User: The target is large ribosomal subunit protein bL17 from Actinomycetes, possibly just one domain of it.

Target sequence: MPTPKKGPRLGGSASQQKHLLSNMAASLIEHGAIKTTDAKAKVLRPYIEKIITKAKAGTVADRRAVLKLIPHKDVVAYLFDELAPKFENREGGYTRIIKLENRSGDNAPMSQISLVLEETVTSEANRATRAAASKQAEEAKAEEAEATEAEAEETTEEK

Starting minibinder: DYYPPEYWFDMIDKAYRKKSEELFLMLLEKMRRDMEINGETDFSRAVYRVILEAYLEVKAENENQ

In silico complex, binder last:
Amino acid sequence: MPTPKKGPRLGGSASQQKHLLSNMAASLIEHGAIKTTDAKAKVLRPYIEKIITKAKAGTVADRRAVLKLIPHKDVVAYLFDELAPKFENREGGYTRIIKLENRSGDNAPMSQISLVLEETVTSEANRATRAAASKQAEEAKAEEAEATEAEAEETTEEK
Amino acid sequence: DYYPPEYWFDMIDKAYRKKSEELFLMLLEKMRRDMEINGETDFSRAVYRVILEAYLEVKAENENQ
Repeated sequence: MPTPKKGPRLGGSASQQKHLLSNMAASLIEHGAIKTTDAKAKVLRPYIEKIITKAKAGTVADRRAVLKLIPHKDVVAYLFDELAPKFENREGGYTRIIKLENRSGDNAPMSQISLVLEETVTSEANRATRAAASKQAEEAKAEEAEATEAEAEETTEEK
Repeated sequence: DYYPPEYWFDMIDKAYRKKSEELFLMLLEKMRRDMEINGETDFSRAVYRVILEAYLEVKAENENQ
């Protein structure tokens, strides 16, 4: 007798986990940087770095694997065709997390996670990132834009 | 039995805000059980590591008081 599974997943926590990570990863790729809670940034980091490693290898199999992780073909194409060449000289460390001020309301630890696109390839990244961010901004259904709230509250810091 | 992904982030933020070692230890145990029942994923491993790092940070802060 198979052991009964406890409760139906109903699209499941694994599916919800995938959607959360995919949406954050897509935003990071599109915008080059995102602001979020420190916990979210730290969870996203190993996920996005694995994806960038596949993009550096650049095979058809790698592109298909990344499409399963991020089901936005425009975002994946941008990653493989425009961003990945900029990481050729790196062996990891494709992202940087910078602490931001805690939100004054609930003292939530905030961070910015960003792609490390150093100047070995002059300024191409800025243009491509801006164009892709423009195109994908509509999909920013991350309605909880905590960074916007933190920005409004941060203006009182220095007297 | 099922914890939506936002549960973990909300509870990590809460435990950090309260500087509560007990809440962090509870979260470590809950995630350990979740991984036993539902299997490990890239997400669950990353969250566990973040909970542990935050716990150790808060524990060190509390001991310096």

Where is the site?

Reply: It is a mostly helical surface, where the target's nonpolar Leu20, Leu21, Ala39 and Val43 lie among polar residues such as Gln17, Asp38, Lys42 and Lys50. All structures and outcomes here are computed, not measured, so real binding may differ. Each variant is compared with the reference, the best design so far.

User: What do D1W and F43S do?

Reply: They are predicted to be highly damaging. The binder's Asp1 has no steady contact, but its Phe43, in helix 3, rests against target Gln17, Leu20, Leu21 and Val43. The variant cannot be placed reliably. Losing that ring is the likelier cause, though neither mutation is isolated.

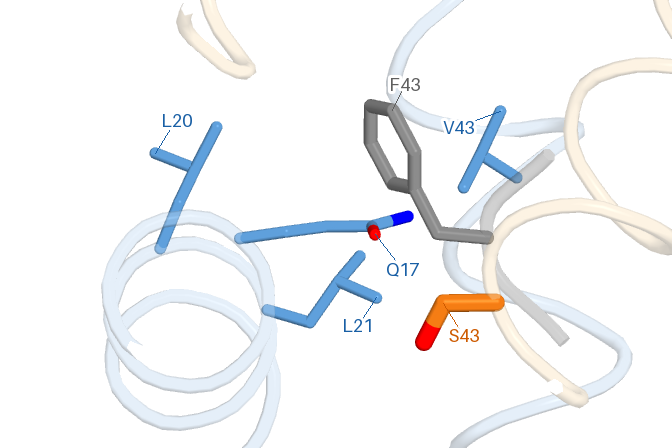
F43S beside target Gln17, Leu20, Leu21 and Val43, with the old side chain gray, the new one orange and target residues blue. Only one of the repeated predictions is pictured each time, with dashes for its possible hydrogen bonds; the discussion ignores those that don't recur across predictions.

User: And P5F with F9L?

Reply: Expect them to hurt badly. In binder helix 1, Pro5 meets target Gln16, Gln17 and Leu20, while Phe9 covers target Leu20, Ala39, Lys40 and Val43. No dependable pose emerges, perhaps because enlarging one and shrinking the other spoils the fit.

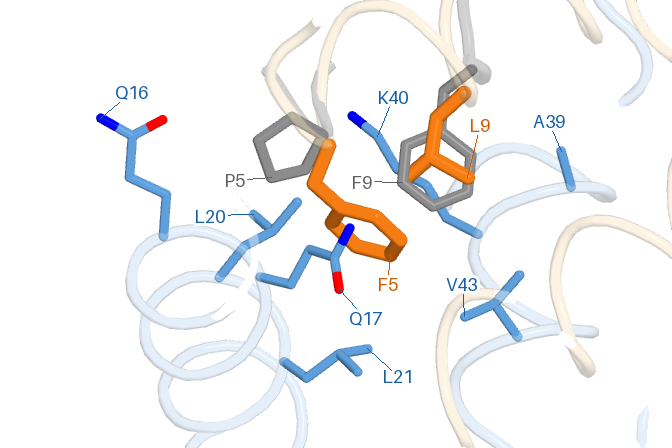
P5F and F9L near target Gln17, Leu20, Ala39 and Val43.

User: What about A46T and A60E?

Reply: This pair is predicted to be very damaging. In binder helix 3, Ala46 touches target Val43 and Ala60 has no steady partner. Placement becomes uncertain; branched threonine may crowd the interface or strain the helix.

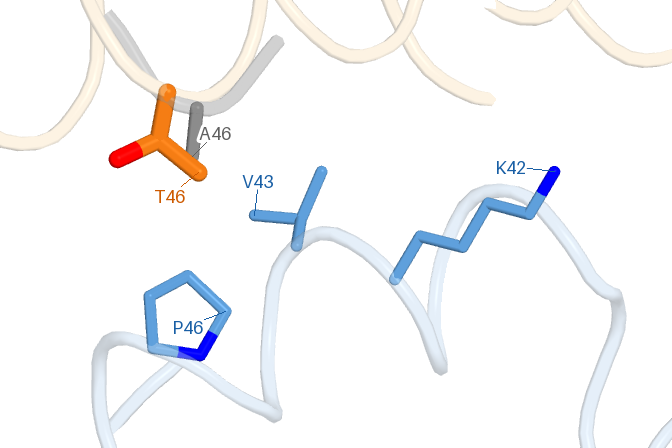
A46T beside target Lys42, Val43 and Pro46.

User: How about A46S and A54K?

Reply: They are predicted to be advantageous, and both enter the reference. Binder Ser46 keeps alanine's contact with target Val43. Further along helix 3, where Ala54 has no steady contact, Lys54 forms a salt bridge with target Asp38 and leans on Ala39. That pairing plausibly outweighs repulsion from the target's nearby Lys42.

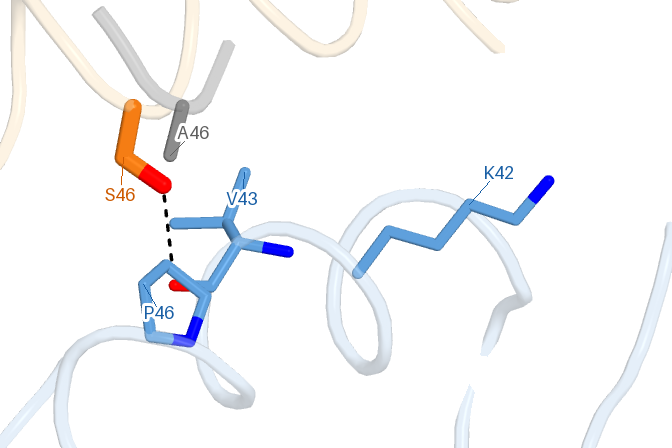
A46S beside target Lys42, Val43 and Pro46.

User: What happens with S46A and K54V?

Reply: They are expected to hurt. Binder Ala46 only grazes target Val43 and Pro46, and Val54 loses the bridge to target Asp38, merely brushing Lys42. New contacts elsewhere, with target Leu10 and Leu20, apparently fail to compensate.

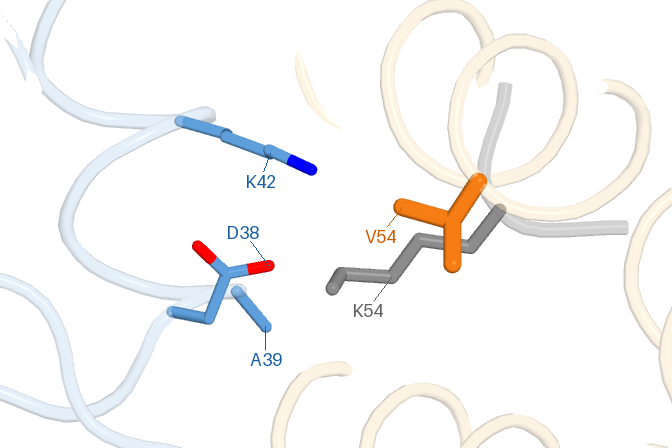
K54V near target Asp38, Ala39 and Lys42.

User: And W8T alone?

Reply: It is predicted to be severely damaging. Neither residue at this helix 1 position steadily touches the target, yet binder Pro5 loses target Gln17 and binder Ser46 loses target Val43. The bulky tryptophan may support the binder's own fold.

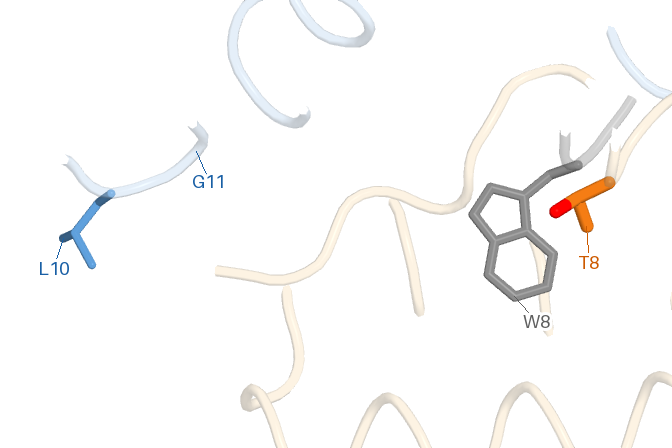
W8T with target Leu10 and Gly11.

User: What of R17A with F43E?

Reply: Together they are expected to hurt greatly. In the reference, binder Arg17, in helix 1, lies against target Asn107, and binder Phe43 against target Gln17 and Leu21. The variant has no trustworthy pose. A carboxylate probably suits the leucine surface poorly, though losing arginine may also matter.

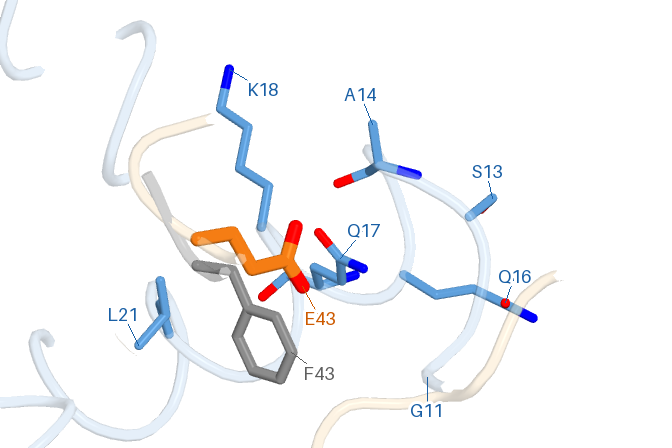
F43E, overlaid on the reference pose, near target Gln17, Lys18 and Leu21.

User: How do D1E and E53Q fare?

Reply: They are predicted to be damaging. Binder position 1 still lacks a steady partner, and position 53, in helix 3, skims target Lys42 either way. The contacts do not explain this result.

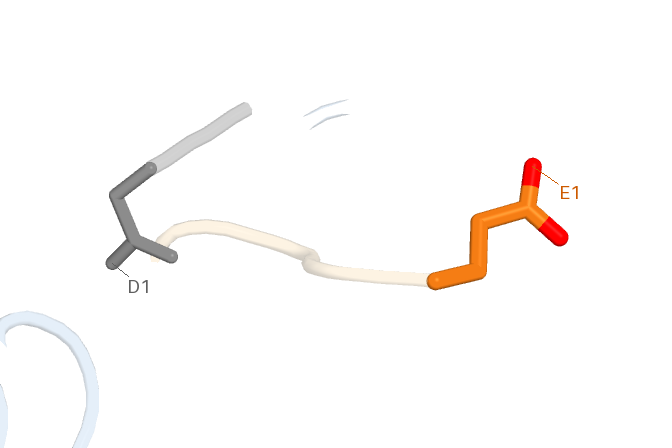
D1E, with the old binder overlaid on the new pose and no target residue close enough to draw.

User: And D1N with Y2D?

Reply: These are expected to help, and both are carried forward. In the binder's opening loop, Asn1 now brushes target Pro8, and Asp2 settles against it, replacing tyrosine's faint contact with target Arg9. Binder Pro5 gains target Gly12, binder Glu6 reaches target Leu20, and binder Asn38 makes a backbone hydrogen bond to target Arg9. This end may simply sit more snugly.

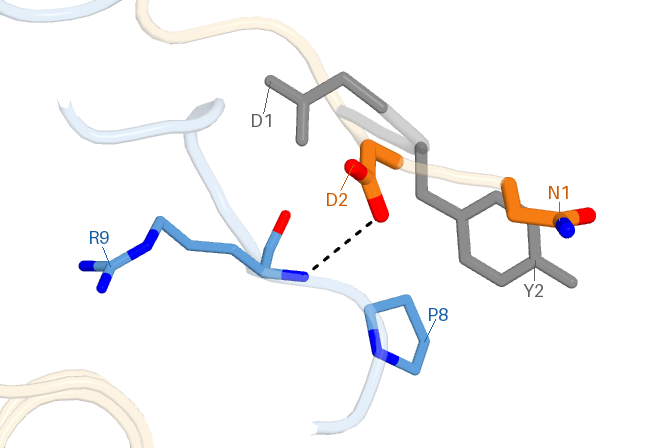
D1N and Y2D near target Pro8 and Arg9, with the old binder overlaid on the new pose.

User: What does F9P do?

Reply: It is predicted to be highly damaging. Binder Phe9 spans target Leu20, Ala39, Lys40 and Val43, and with proline no reliable pose remains. Proline removes the broad aromatic surface and probably also distorts helix 1.

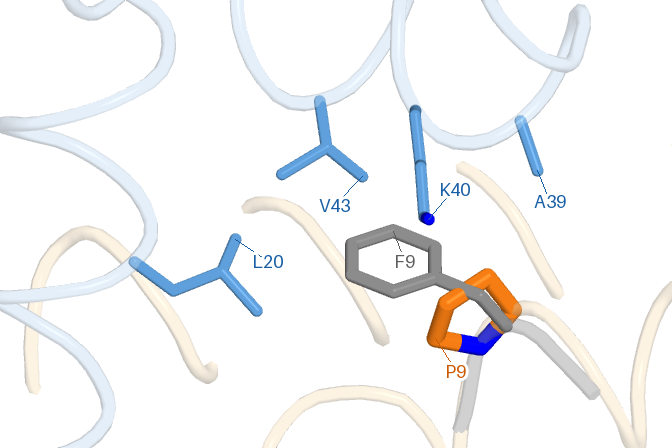
F9P, overlaid on the reference pose, near target Leu20, Ala39, Lys40 and Val43.

User: What about P5L and E53R?

Reply: They are expected to hurt badly. Binder Pro5 nestles among target Gly11, Gly12, Gln16, Gln17 and Leu20, and binder Glu53 forms a salt bridge with target Lys42 in this reference. The variant's placement is uncertain. Leucine may fit poorly, and arginine would turn attraction into repulsion.

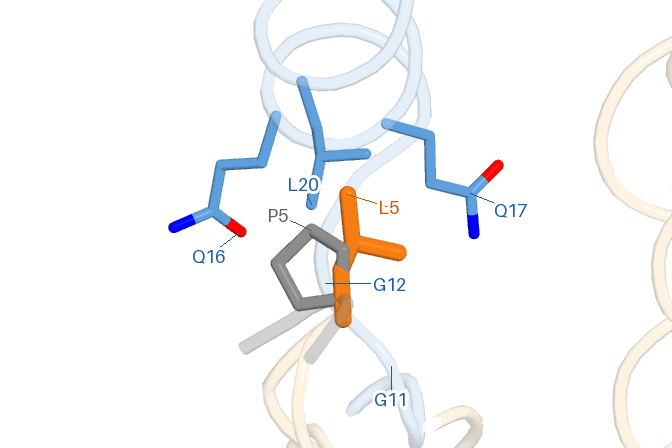
P5L, overlaid on the reference pose, near target Gly12, Gln16, Gln17 and Leu20.

User: And T41H with E53N?

Reply: This variant is predicted to be very damaging. Thr41, in the loop before binder helix 3, hydrogen bonds to target Gln17, while binder Glu53 pairs with target Lys42. No convincing pose survives the mutations. Histidine may be too bulky to keep the hydrogen bond, and neutral asparagine cannot form a salt bridge.

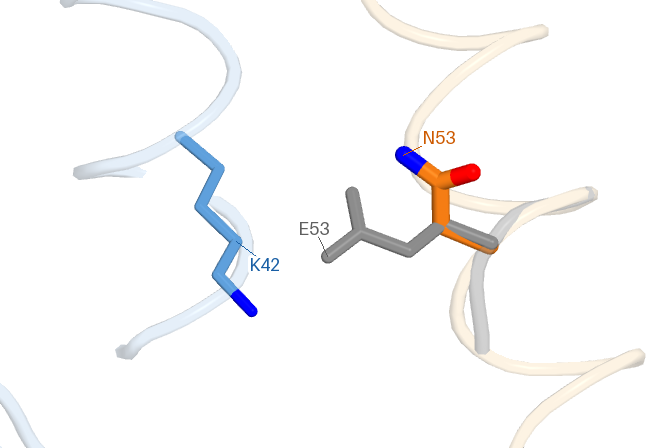
E53N, overlaid on the reference pose, beside target Lys42.

User: How does Y16E fare?

Reply: It is predicted to be advantageous and joins the reference. Glu16, in binder helix 1, keeps tyrosine's contact with target Pro109. However, it sits near the like-charged target Asp38, and binder Glu53 loses its bridge to target Lys42, so the contacts leave the gain unexplained.

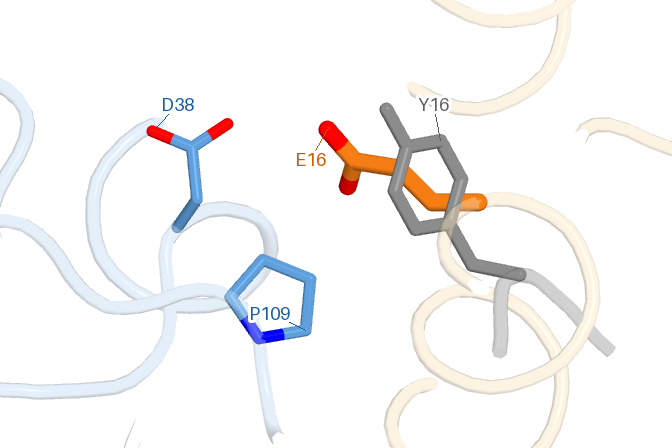
Y16E near target Asp38 and Pro109.

User: What do F9M and V47L do?

Reply: Expect them to hurt greatly. Binder Met9 reaches the same target residues as phenylalanine, but in helix 3, Leu47 only grazes target Val43, where valine sits firmly. Binder Ser46 also loses the hydrogen bond it makes to that residue's backbone in the reference. Shape seems to matter here, beyond being nonpolar.

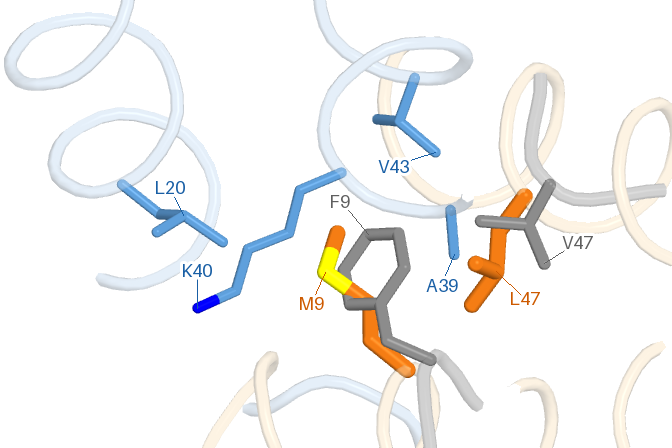
F9M and V47L near target Leu20, Ala39, Lys40 and Val43.

User: And T41S with K54R?

Reply: They are predicted to be severely damaging. Binder Ser41 loses the hydrogen bond to target Gln17 and scarcely reaches it. Binder Arg54 still bridges to target Asp38, near Lys42, but leaves Ala39. Threonine's methyl may orient its hydroxyl, and lysine may fit more closely; either loss could be responsible.

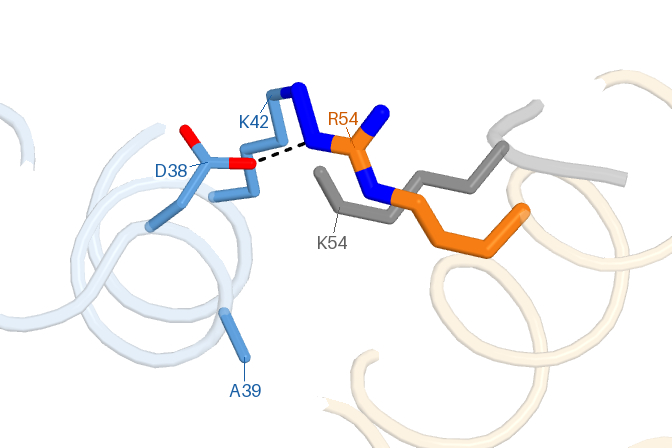
K54R near target Asp38, Ala39 and Lys42.

User: What about P5L with F43H?

Reply: The pair is expected to hurt badly. Binder residue 5 moves from target Gln16 and Gln17 to Gln17, Leu20 and Leu21, while binder residue 43 keeps target Leu21 but trades Gln17 for Tyr47. The pose shifts, and binder Thr41 and Ser46 lose their hydrogen bonds. A larger side chain and a more polar ring may together unseat the binder.

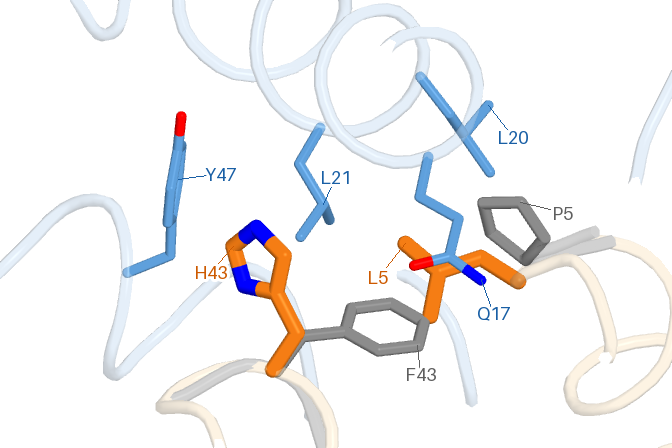
P5L and F43H near target Gln17, Leu20, Leu21 and Tyr47, with the old binder overlaid on the new pose.

User: And P4Y with F9Q?

Reply: They are predicted to be highly damaging. Pro4, in the binder's opening loop, only brushes target Gln16, whereas binder Phe9 covers the patch around target Leu20 and Val43. The variant cannot be confidently positioned, plausibly because polar glutamine replaces that ring poorly.

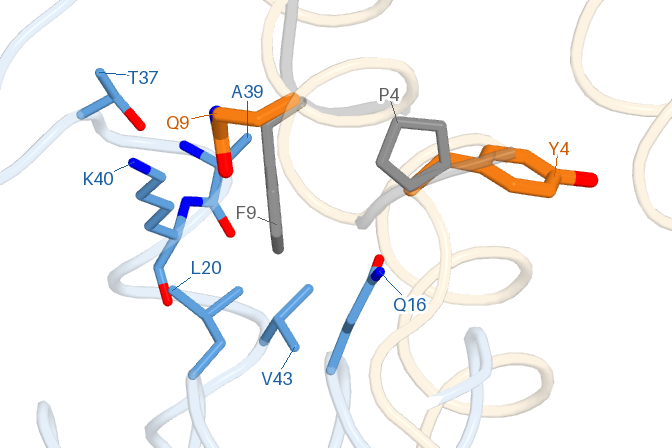
P4Y and F9Q, overlaid on the reference pose, near target Gln16, Leu20, Ala39 and Val43.

User: Which design is best overall?

Reply: The one carrying D1N, Y2D, Y16E, A46S and A54K. Together these are predicted to be strongly advantageous over the start, and the interface is modelled with confidence.

Final sequence: NDYPPEYWFDMIDKAERKKSEELFLMLLEKMRRDMEINGETDFSRSVYRVILEKYLEVKAENENQ

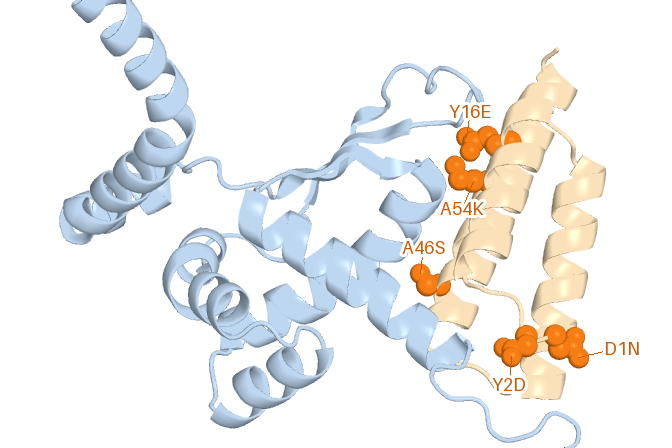
The final complex, with the target pale blue, the binder pale orange and side chains that differ from the start as orange spheres.

User: So what does this target want from a binder?

Reply: The predictions favor a closely fitted nonpolar center: binder Phe9 over target Leu20, Ala39 and Val43, binder Phe43 against target Gln17 and Leu21, and compact binder Pro5 beside target Gln16. The binder's Ile12, Val47 and Val50 complete the packing around target Ala39 and Val43.

Around that center, they favor hydrogen bonds from binder Thr41 to target Gln17 and from small binder Ser46 to the target's Val43 backbone. Binder Glu6, Asp42 and Lys54 supply opposite charges for target Lys40, Lys50 and Asp38, respectively. The binder's Asn1 with Asp2, its Glu16 and its Trp8 are also preferred, for less clear reasons.

They disfavor proline at binder position 9 and threonine at 8. On evidence from paired mutations, they also argue against smaller or polar replacements for either interface phenylalanine, extra bulk at position 5, and even conservative swaps at 41, 47 and 54.